A minibinder against a PqqD family protein

The starting design is a 93-residue minibinder that meets its target with both a helical face and an extended stretch of chain. The target is an HPr-rel-A system PqqD family protein from unclassified Ignavibacteria, or possibly one domain of it. All structures and binding outcomes described here come from computation, not experiment.

Target: MTNYHLQENLAVSDSGFLFHASTGETFTVNETGKTIIKLLQQKKEKDEIFSQLVNEFDIEAGLLEKDYEDFINQLKNFSLIEVK

Starting design: MSKEEKEKKWLKDLVDVLKEFAKSKKARKELRKLVKKLKKLVEAGKEYEFEPAPDPEELGGPGIYLDDVRGATKIIIKKVEEIVKEEDEKDNQ

A model of the two together, with the target as the first chain:
Amino acid sequence: MTNYHLQENLAVSDSGFLFHASTGETFTVNETGKTIIKLLQQKKEKDEIFSQLVNEFDIEAGLLEKDYEDFINQLKNFSLIEVK
Amino acid sequence: MSKEEKEKKWLKDLVDVLKEFAKSKKARKELRKLVKKLKKLVEAGKEYEFEPAPDPEELGGPGIYLDDVRGATKIIIKKVEEIVKEEDEKDNQ
């Protein structure tokens, strides 16, 4: 299971606003994305993240893995996460 | 939301996140490095106008959007400098 960690210089707000202090870039996330970001910030593993998403958003489990991996790839493209 | 409303929200969000992030001396060091870089971009005429991201609540699954921060570079410089100075002063009291 791959562990993803947010970049150290990424500031995250409760409203779903992100600030990357290394670049000065800002990002906006939706509520589902915000939940994923917050759980990654808390160093939660994928199975914990999935449990929270199913519970909070009533997401169909069969679609969740694809949506999650698509979101993670977007974070990678913006250089906001690292694999450890 | 209108473009003006999105700009106001962007500015409020920026200030809020910077105030929390800048509480750390390590974070303030990184912010000072960023200000130097951004000032060089402004001097080179590479400023950008602000263009807000699409409304993220319209997505069906998790989504992230880069804000198009044209014209925002000077605003970021100003707010970072203000907030870093304020947090430095709190540490010196």
């Amino acid at each position: 299971m791959t562990n993803y960690h947010l970049q150290e210089n990424l500031a995250v707000s409760d409203s779903g606003f992100l600030f990357h202090a290394s670049t000065g870039e800002t990002f906006t996330v939706n509520e589902t994305g915000k939940t994923i970001i917050k759980l990654l910030q808390q160093k939660k593993e994928k199975d914990e993240i999935f449990s929270q998403l199913v519970n909070e958003f009533d997401i169909e489990a069969g679609l969740l893995e694809k949506d999650y991996e698509d979101f993670i790839n977007q974070l990678k493209n913006f250089s906001l996460i690292e694999v450890k | 939301m209108s473009k003006e409303e999105k700009e106001k929200k962007w500015l409020k969000d920026l200030v809020d996140v910077l105030k929390e992030f800048a509480k750390s001396k390590k974070a303030r060091k990184e912010l000072r490095k960023l200000v130097k870089k951004l000032k060089k971009l402004v001097e080179a005429g590479k400023e950008y106008e602000f263009e807000p991201a699409p409304d993220p609540e319209e997505l069906g699954g998790p989504g992230i959007y880069l804000d198009d921060v044209r014209g925002a570079t000077k605003i970021i410089i100003k707010k970072v400098e203000e907030i870093v100075k304020e947090e430095d002063e709190k540490d010196n009291q």

The binder's first helix lays W10, L14, V17 and L18 over the target's exposed strand residues F17 and F19, and binder L31, L34 and I76 also surround F19. At the rim, binder K26 forms a salt bridge with target E8. Further along the binder, G63, Y65 and D67 make backbone hydrogen bonds to target N30, T28 and T26. Binder P62 occupies a pocket of target T32, I36, D67 and F71, while binder I64 fills a neighboring hydrophobic groove of F27, V29, F71, Q74, L75 and F78. Each variant is built on and compared with the reference, the best design so far. Substitutions are always in the binder.

The first variant modeled is I64→P, and it appears to leave binding about unchanged. The pose shifts: P64 leaves the groove for the pocket that P62 held, and binder Y65 now bonds to target N30. The loop seems to slip by two residues, trading one set of contacts for a comparable one.

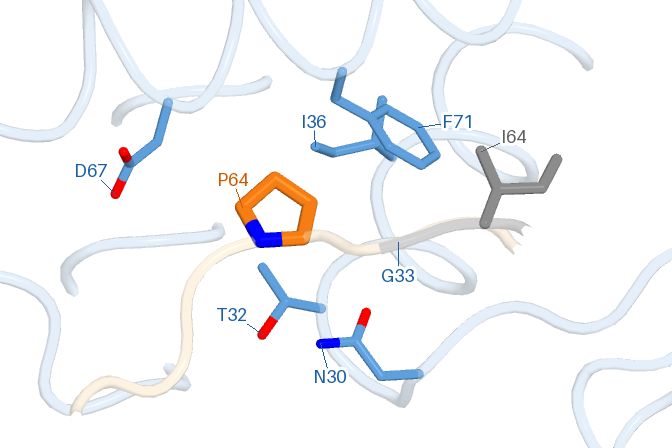
I64→P near target T32, I36, D67 and F71, with the old binder laid onto the new pose, the old side chain gray, the new one orange and target residues blue. The close-ups each come from a single predicted structure, whose polar contacts are dashed; some don't hold up in repeat predictions, and the text doesn't count them.

The binder bearing L14→F/L18→V/L34→I/P56→M is predicted to underperform the reference. F14 adds a contact with target T26 and M56 a backbone bond to target N30, but V18 only grazes target F19, and I34 loses F19 and A21. Binder I76 also lets go of F19. Poorer enclosure of this ring is a plausible cause, though no substitution is isolated.

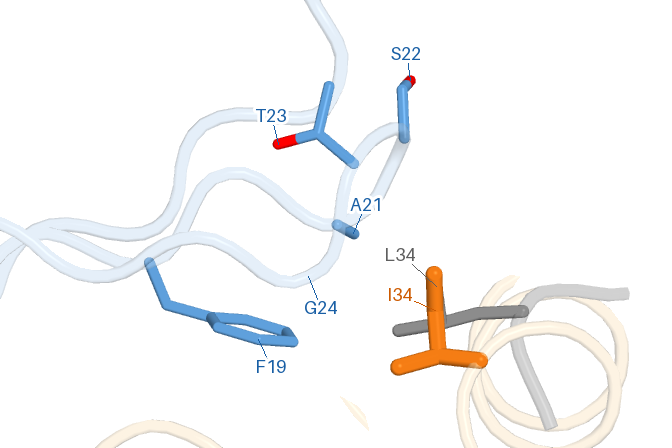
L34→I beside target F19, A21, T23 and G24.

Carrying L18→F alone, the binder falls far below the reference in predicted binding. F18 still touches target F19, but binder L14 loses that ring and binder V17 loses target A11 and V12. The bulkier side chain probably props the helix away from the surface.

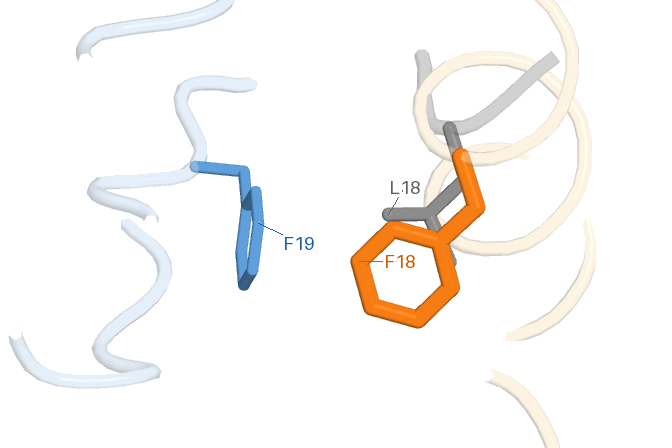
L18→F beside target F19.

The next model contains P62→D, which appears to make little difference to binding. D62 has no lasting target contact, as might be expected of a charge placed at a largely hydrophobic pocket holding target D67. The pose shifts, and binder I64 moves over to target T32, I36 and D67. Refilling the pocket may offset the loss of backbone bonds to target N30.

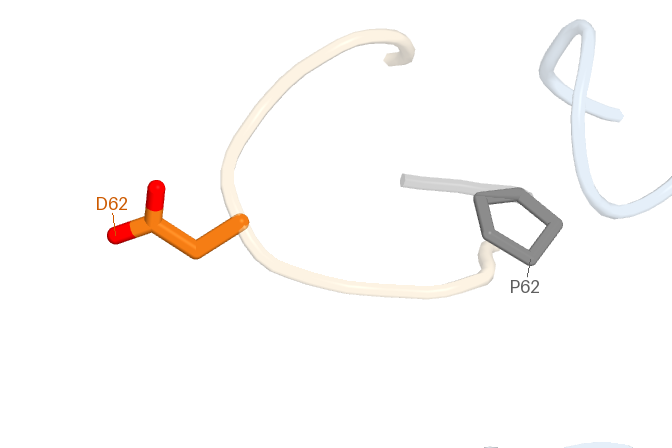
P62→D, with the old binder laid onto the new pose and no target residue close enough to draw.

The binder bearing L14→F/K37→R/L38→R/D67→N does worse than the reference in the prediction. R37 and N67 preserve their predecessors' hydrogen bonds, and R38 adds one to the backbone of target T23. However, binder L34 loses target A21 and T23, and binder I76 loses target F19. Looser helical packing may outweigh the added bond.

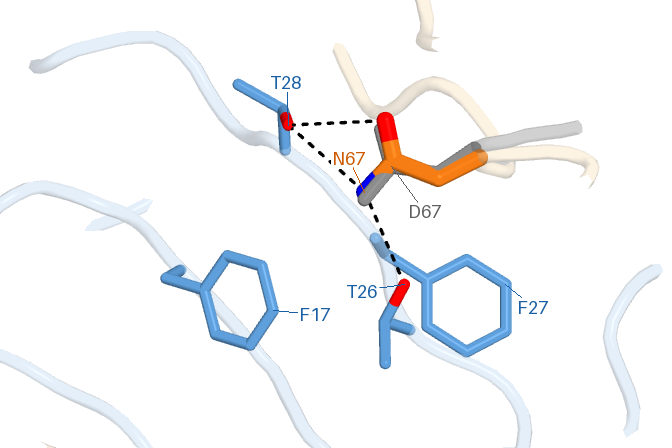
D67→N among target F17, T26, F27 and T28.

With W10→I/K37→Q/L66→Y/D67→T, predicted binding is far weaker than the reference's. I10 keeps target F17 but cannot supply the tryptophan's hydrogen bond to target T26. Q37 gives up the bond to the backbone of target S22, and T67 the bond to target T28. New bonds from Y66 to target E25 and from T67 to the backbone of target F27 apparently do not compensate.

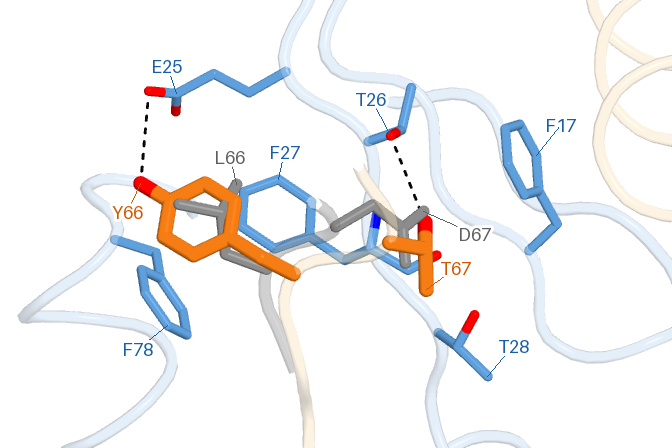
D67→T and L66→Y near target E25, T26, F27, T28 and F78.

Modeling L34→F/P62→V/I64→K/Y65→R suggests severely impaired binding. No reliable pose emerges, so there are no new contacts to read. A lysine aimed at the hydrophobic groove and a larger ring beside target F19 are both possible liabilities.

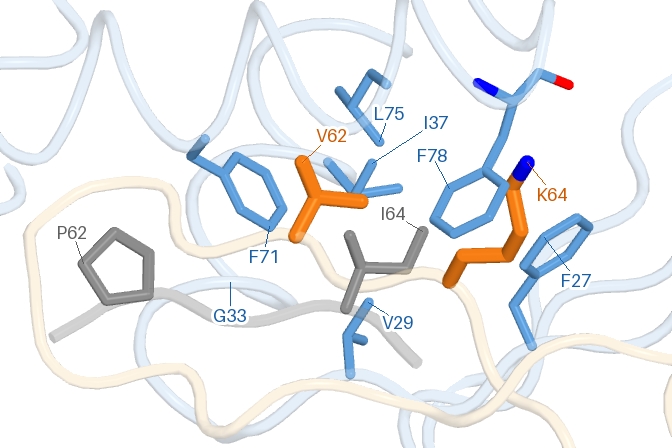
P62→V and I64→K, with the variant laid onto the earlier pose near target F27, V29, F71, L75 and F78.

The binder bearing L18→G/L34→Y/L59→F/I76→F is expected to underperform the reference by a wide margin. G18 has no side chain to offer target F19, and Y34 loses F19 and A21 while bonding to the backbone of target T23. F76 retains F19, binder V17 loses it, and F59 makes no steady contact. Much of the cover over F19 is gone, which likely contributes.

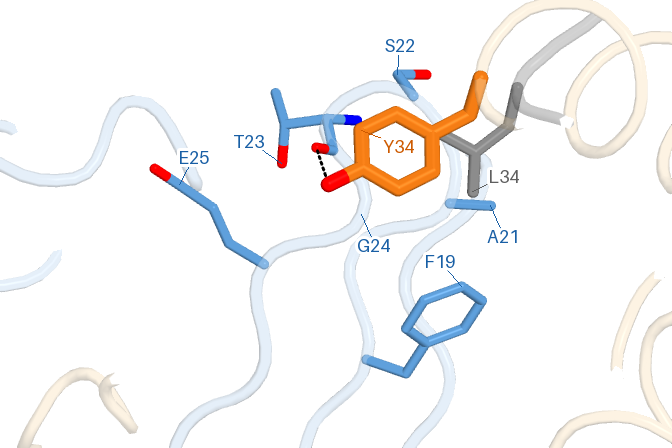
L34→Y near target F19, A21, T23 and G24.

Carrying P56→L/L59→T/G63→S/Y65→T, the binder roughly matches the reference in the computation. L56 keeps target T28 and V29, T59 stays clear of the target, and S63 adds a side-chain bond to target N30. The backbone bonds at 63 and 65 survive, which probably explains the tolerance: they need no particular side chain.

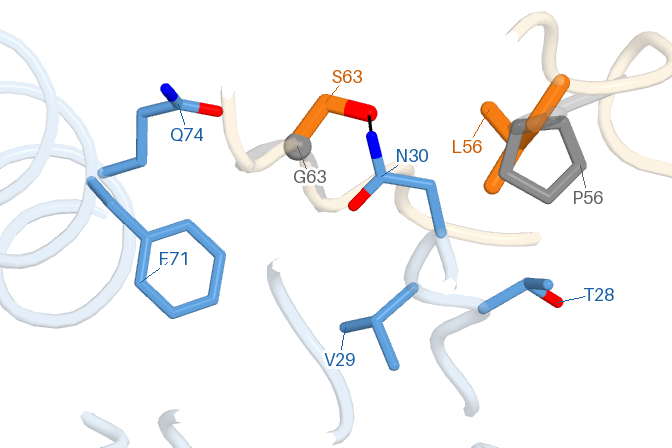
G63→S and P56→L near target T28, V29 and N30.

The substitution modeled next is E30→W, and it appears to enhance binding. The glutamate only brushed target N9 and A21, whereas the tryptophan rests against target E8 and N9, although binder V17 loses target F19. The broad ring probably covers more of this rim, and removing a negative charge near E8 may also help. This variant becomes the reference.

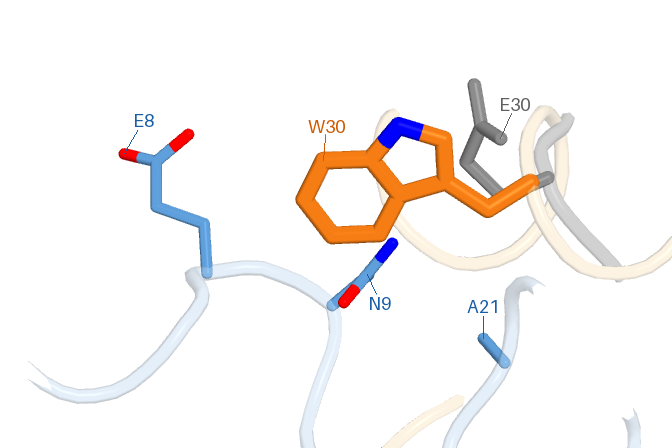
E30→W beside target E8, N9 and A21.

The binder bearing V17→A/I64→A/Y65→L/D67→F is predicted to perform like the new reference. A17 loses target A11 and V12. The loop slips again, bringing A64 to target T32 and F71, while the backbones of L65 and F67 pair with target N30 and T28. Preserved backbone pairing may be what makes the smaller side chains tolerable.

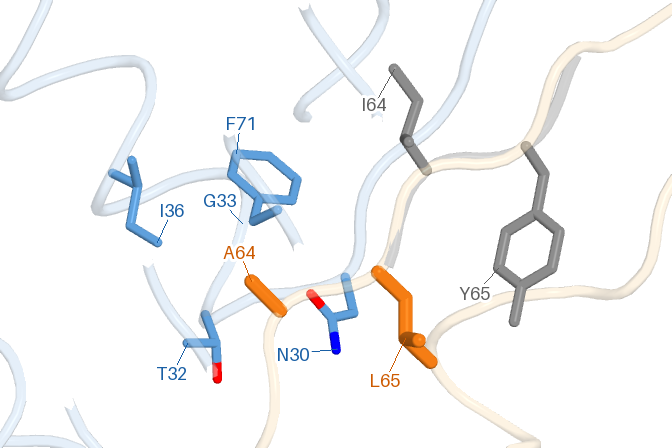
I64→A and Y65→L near target N30, T32 and F71, with the old binder laid onto the new pose.

With P62→V, the binder is on a par with the reference in modeled binding. Valine touches the same target residues as proline, T32, I36, D67 and F71, so the pocket seems to accept either compact nonpolar group.

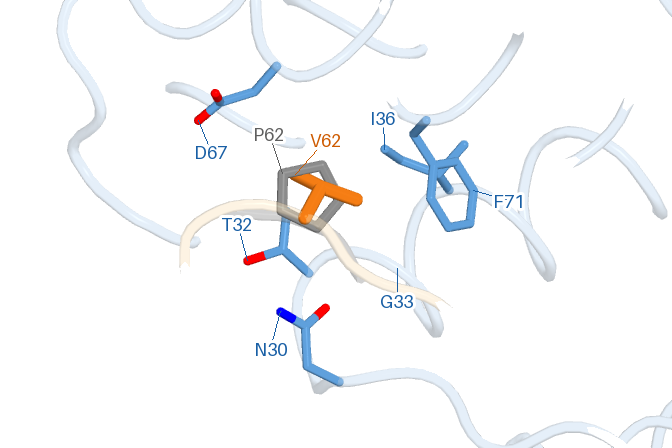
P62→V among target T32, I36, D67 and F71.

In the model of D13→E/G61→I/P62→Q/I64→Y, binding appears little affected. E13 bonds to target S15, while I61 and Q62 lose hold of the target. Y64 leaves the groove for the pocket and reaches further, to target I59, L64 and Y68. Its wider footprint may balance the lost loop contacts.

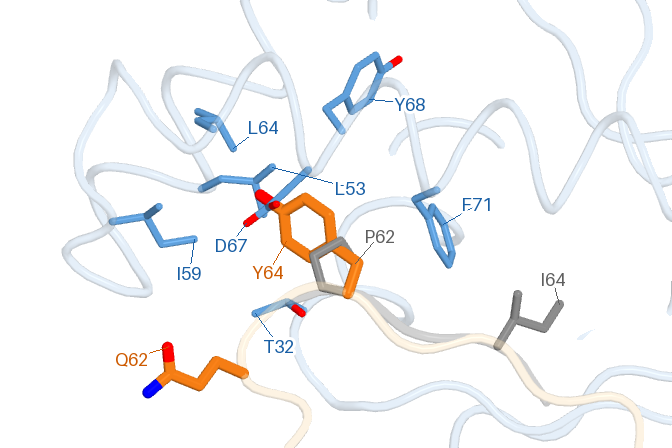
I64→Y and P62→Q near target T32, I59, L64, Y68 and F71, with the old binder laid onto the new pose.

The binder bearing K26→N is computed to bind less well than the reference. The short, neutral asparagine cannot replace the salt bridge to target E8 and finds no other steady partner. Since this is the only substitution, the charge pair very likely contributes.

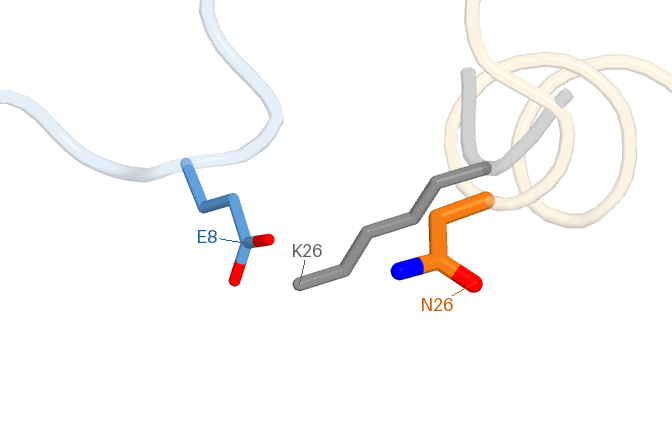
K26→N near target E8.

Carrying Y65→H, the binder about equals the reference in predicted binding. Histidine keeps the backbone bond to target T28, consistent with this position working through its main chain.

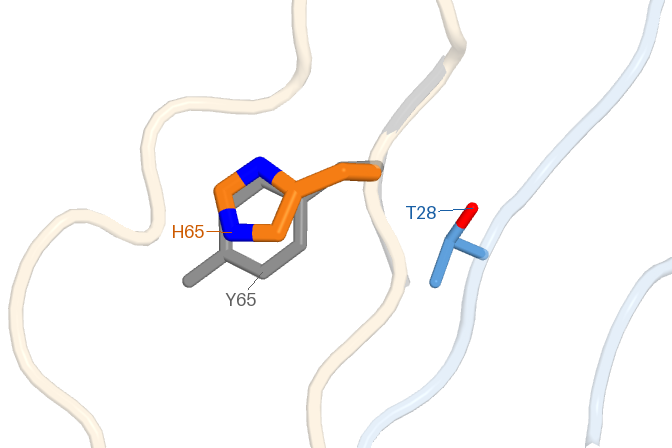
Y65→H beside target T28.

Modeled together, D13→V/L14→Y/L31→W/K37→N appear to weaken binding greatly. The prediction settles on no trustworthy pose. Large aromatics replace leucines that touched target F19, so crowding is plausible, but the loss of polar side chains at 13 and 37 could matter too.

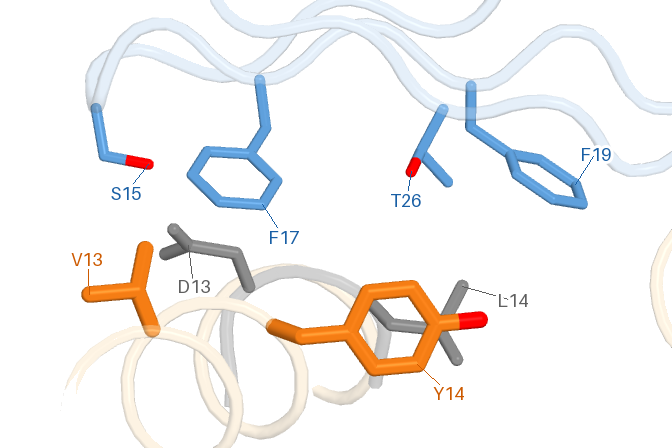
L14→Y and D13→V near target S15, F17, F19 and T26.

The binder bearing D13→E/I64→P/D67→L/D68→E is predicted to outperform the reference and replaces it. E13 bonds to target S15, and the loop takes its slipped position. P64 fills the pocket, binder L66 inherits most of the groove, and the backbones of binder Y65, L67 and V69 pair with target N30, T28 and T26. Where D68 had no steady contact, E68 lies against target F27 and F78, despite the like charge of target E25 nearby. Both I64→P and D13→E appeared earlier without a gain, so the combination may suit the shifted strand, but no single substitution can take the credit.

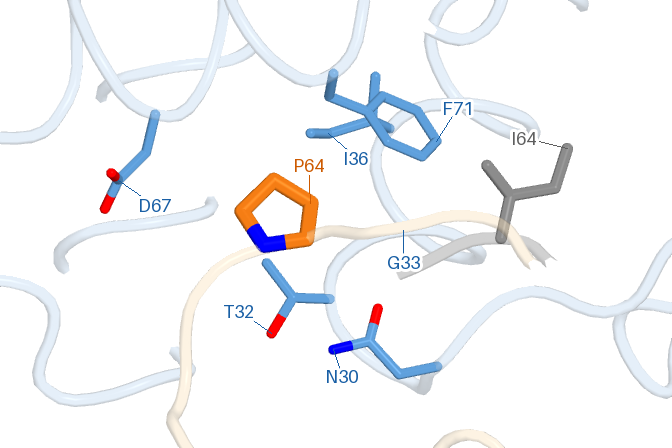
I64→P near target N30, T32, I36, D67 and F71, with the old binder laid onto the new pose.

With P62→T, the binder is expected to match this reference. Position 62 now lies outside the pocket and bonds to target T32 through its backbone, which threonine does as well. The reference stands.

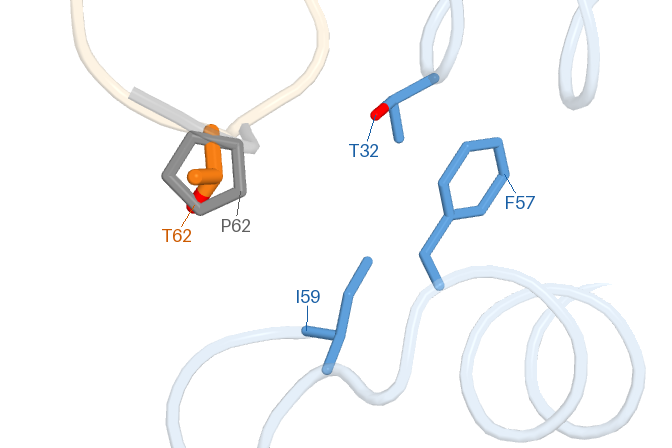
P62→T near target T32, F57 and I59.

The best design overall carries D13→E/E30→W/I64→P/D67→L/D68→E. It is predicted to bind far better than the starting design, with a confidently modeled interface.

Final design: MSKEEKEKKWLKELVDVLKEFAKSKKARKWLRKLVKKLKKLVEAGKEYEFEPAPDPEELGGPGPYLLEVRGATKIIIKKVEEIVKEEDEKDNQ

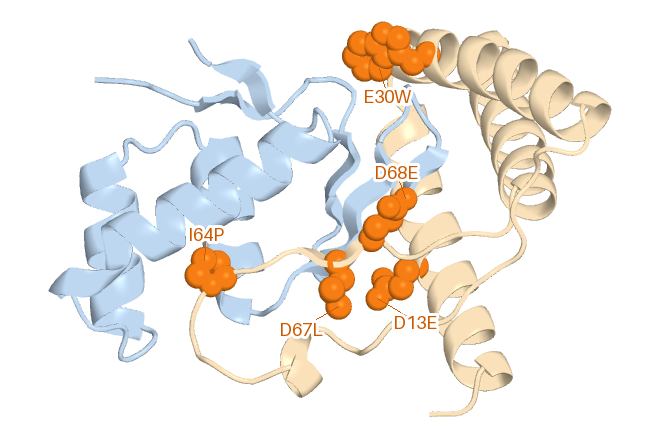
The final complex, with the target pale blue, the binder pale orange and side chains that differ from the start as orange spheres.

For this target, the predictions favor a close aliphatic fit around its F17 and F19, supplied by binder L14, V17, L18, L31, L34 and I76. They disfavor phenylalanine at 18, and combinations that enlarge or trim the leucines also fare poorly. At the rim they favor a positive side chain at binder 26 facing target E8, and tryptophan at binder 30 against E8 and N9. Binder W10 and K37, which bond to target T26 and S22, seem worth keeping, though neither is changed alone.

Along target T26 to N30, the predictions favor backbone pairing and tolerate varied side chains. The best arrangement puts proline at binder 64 in the pocket by target I36 and F71, leucine at 66 in the groove, and the long side chain of E68 against target F27 and F78. Because this loop can slip, a substitution there is best judged by which residue ends up in the pocket and whether the backbone stays paired.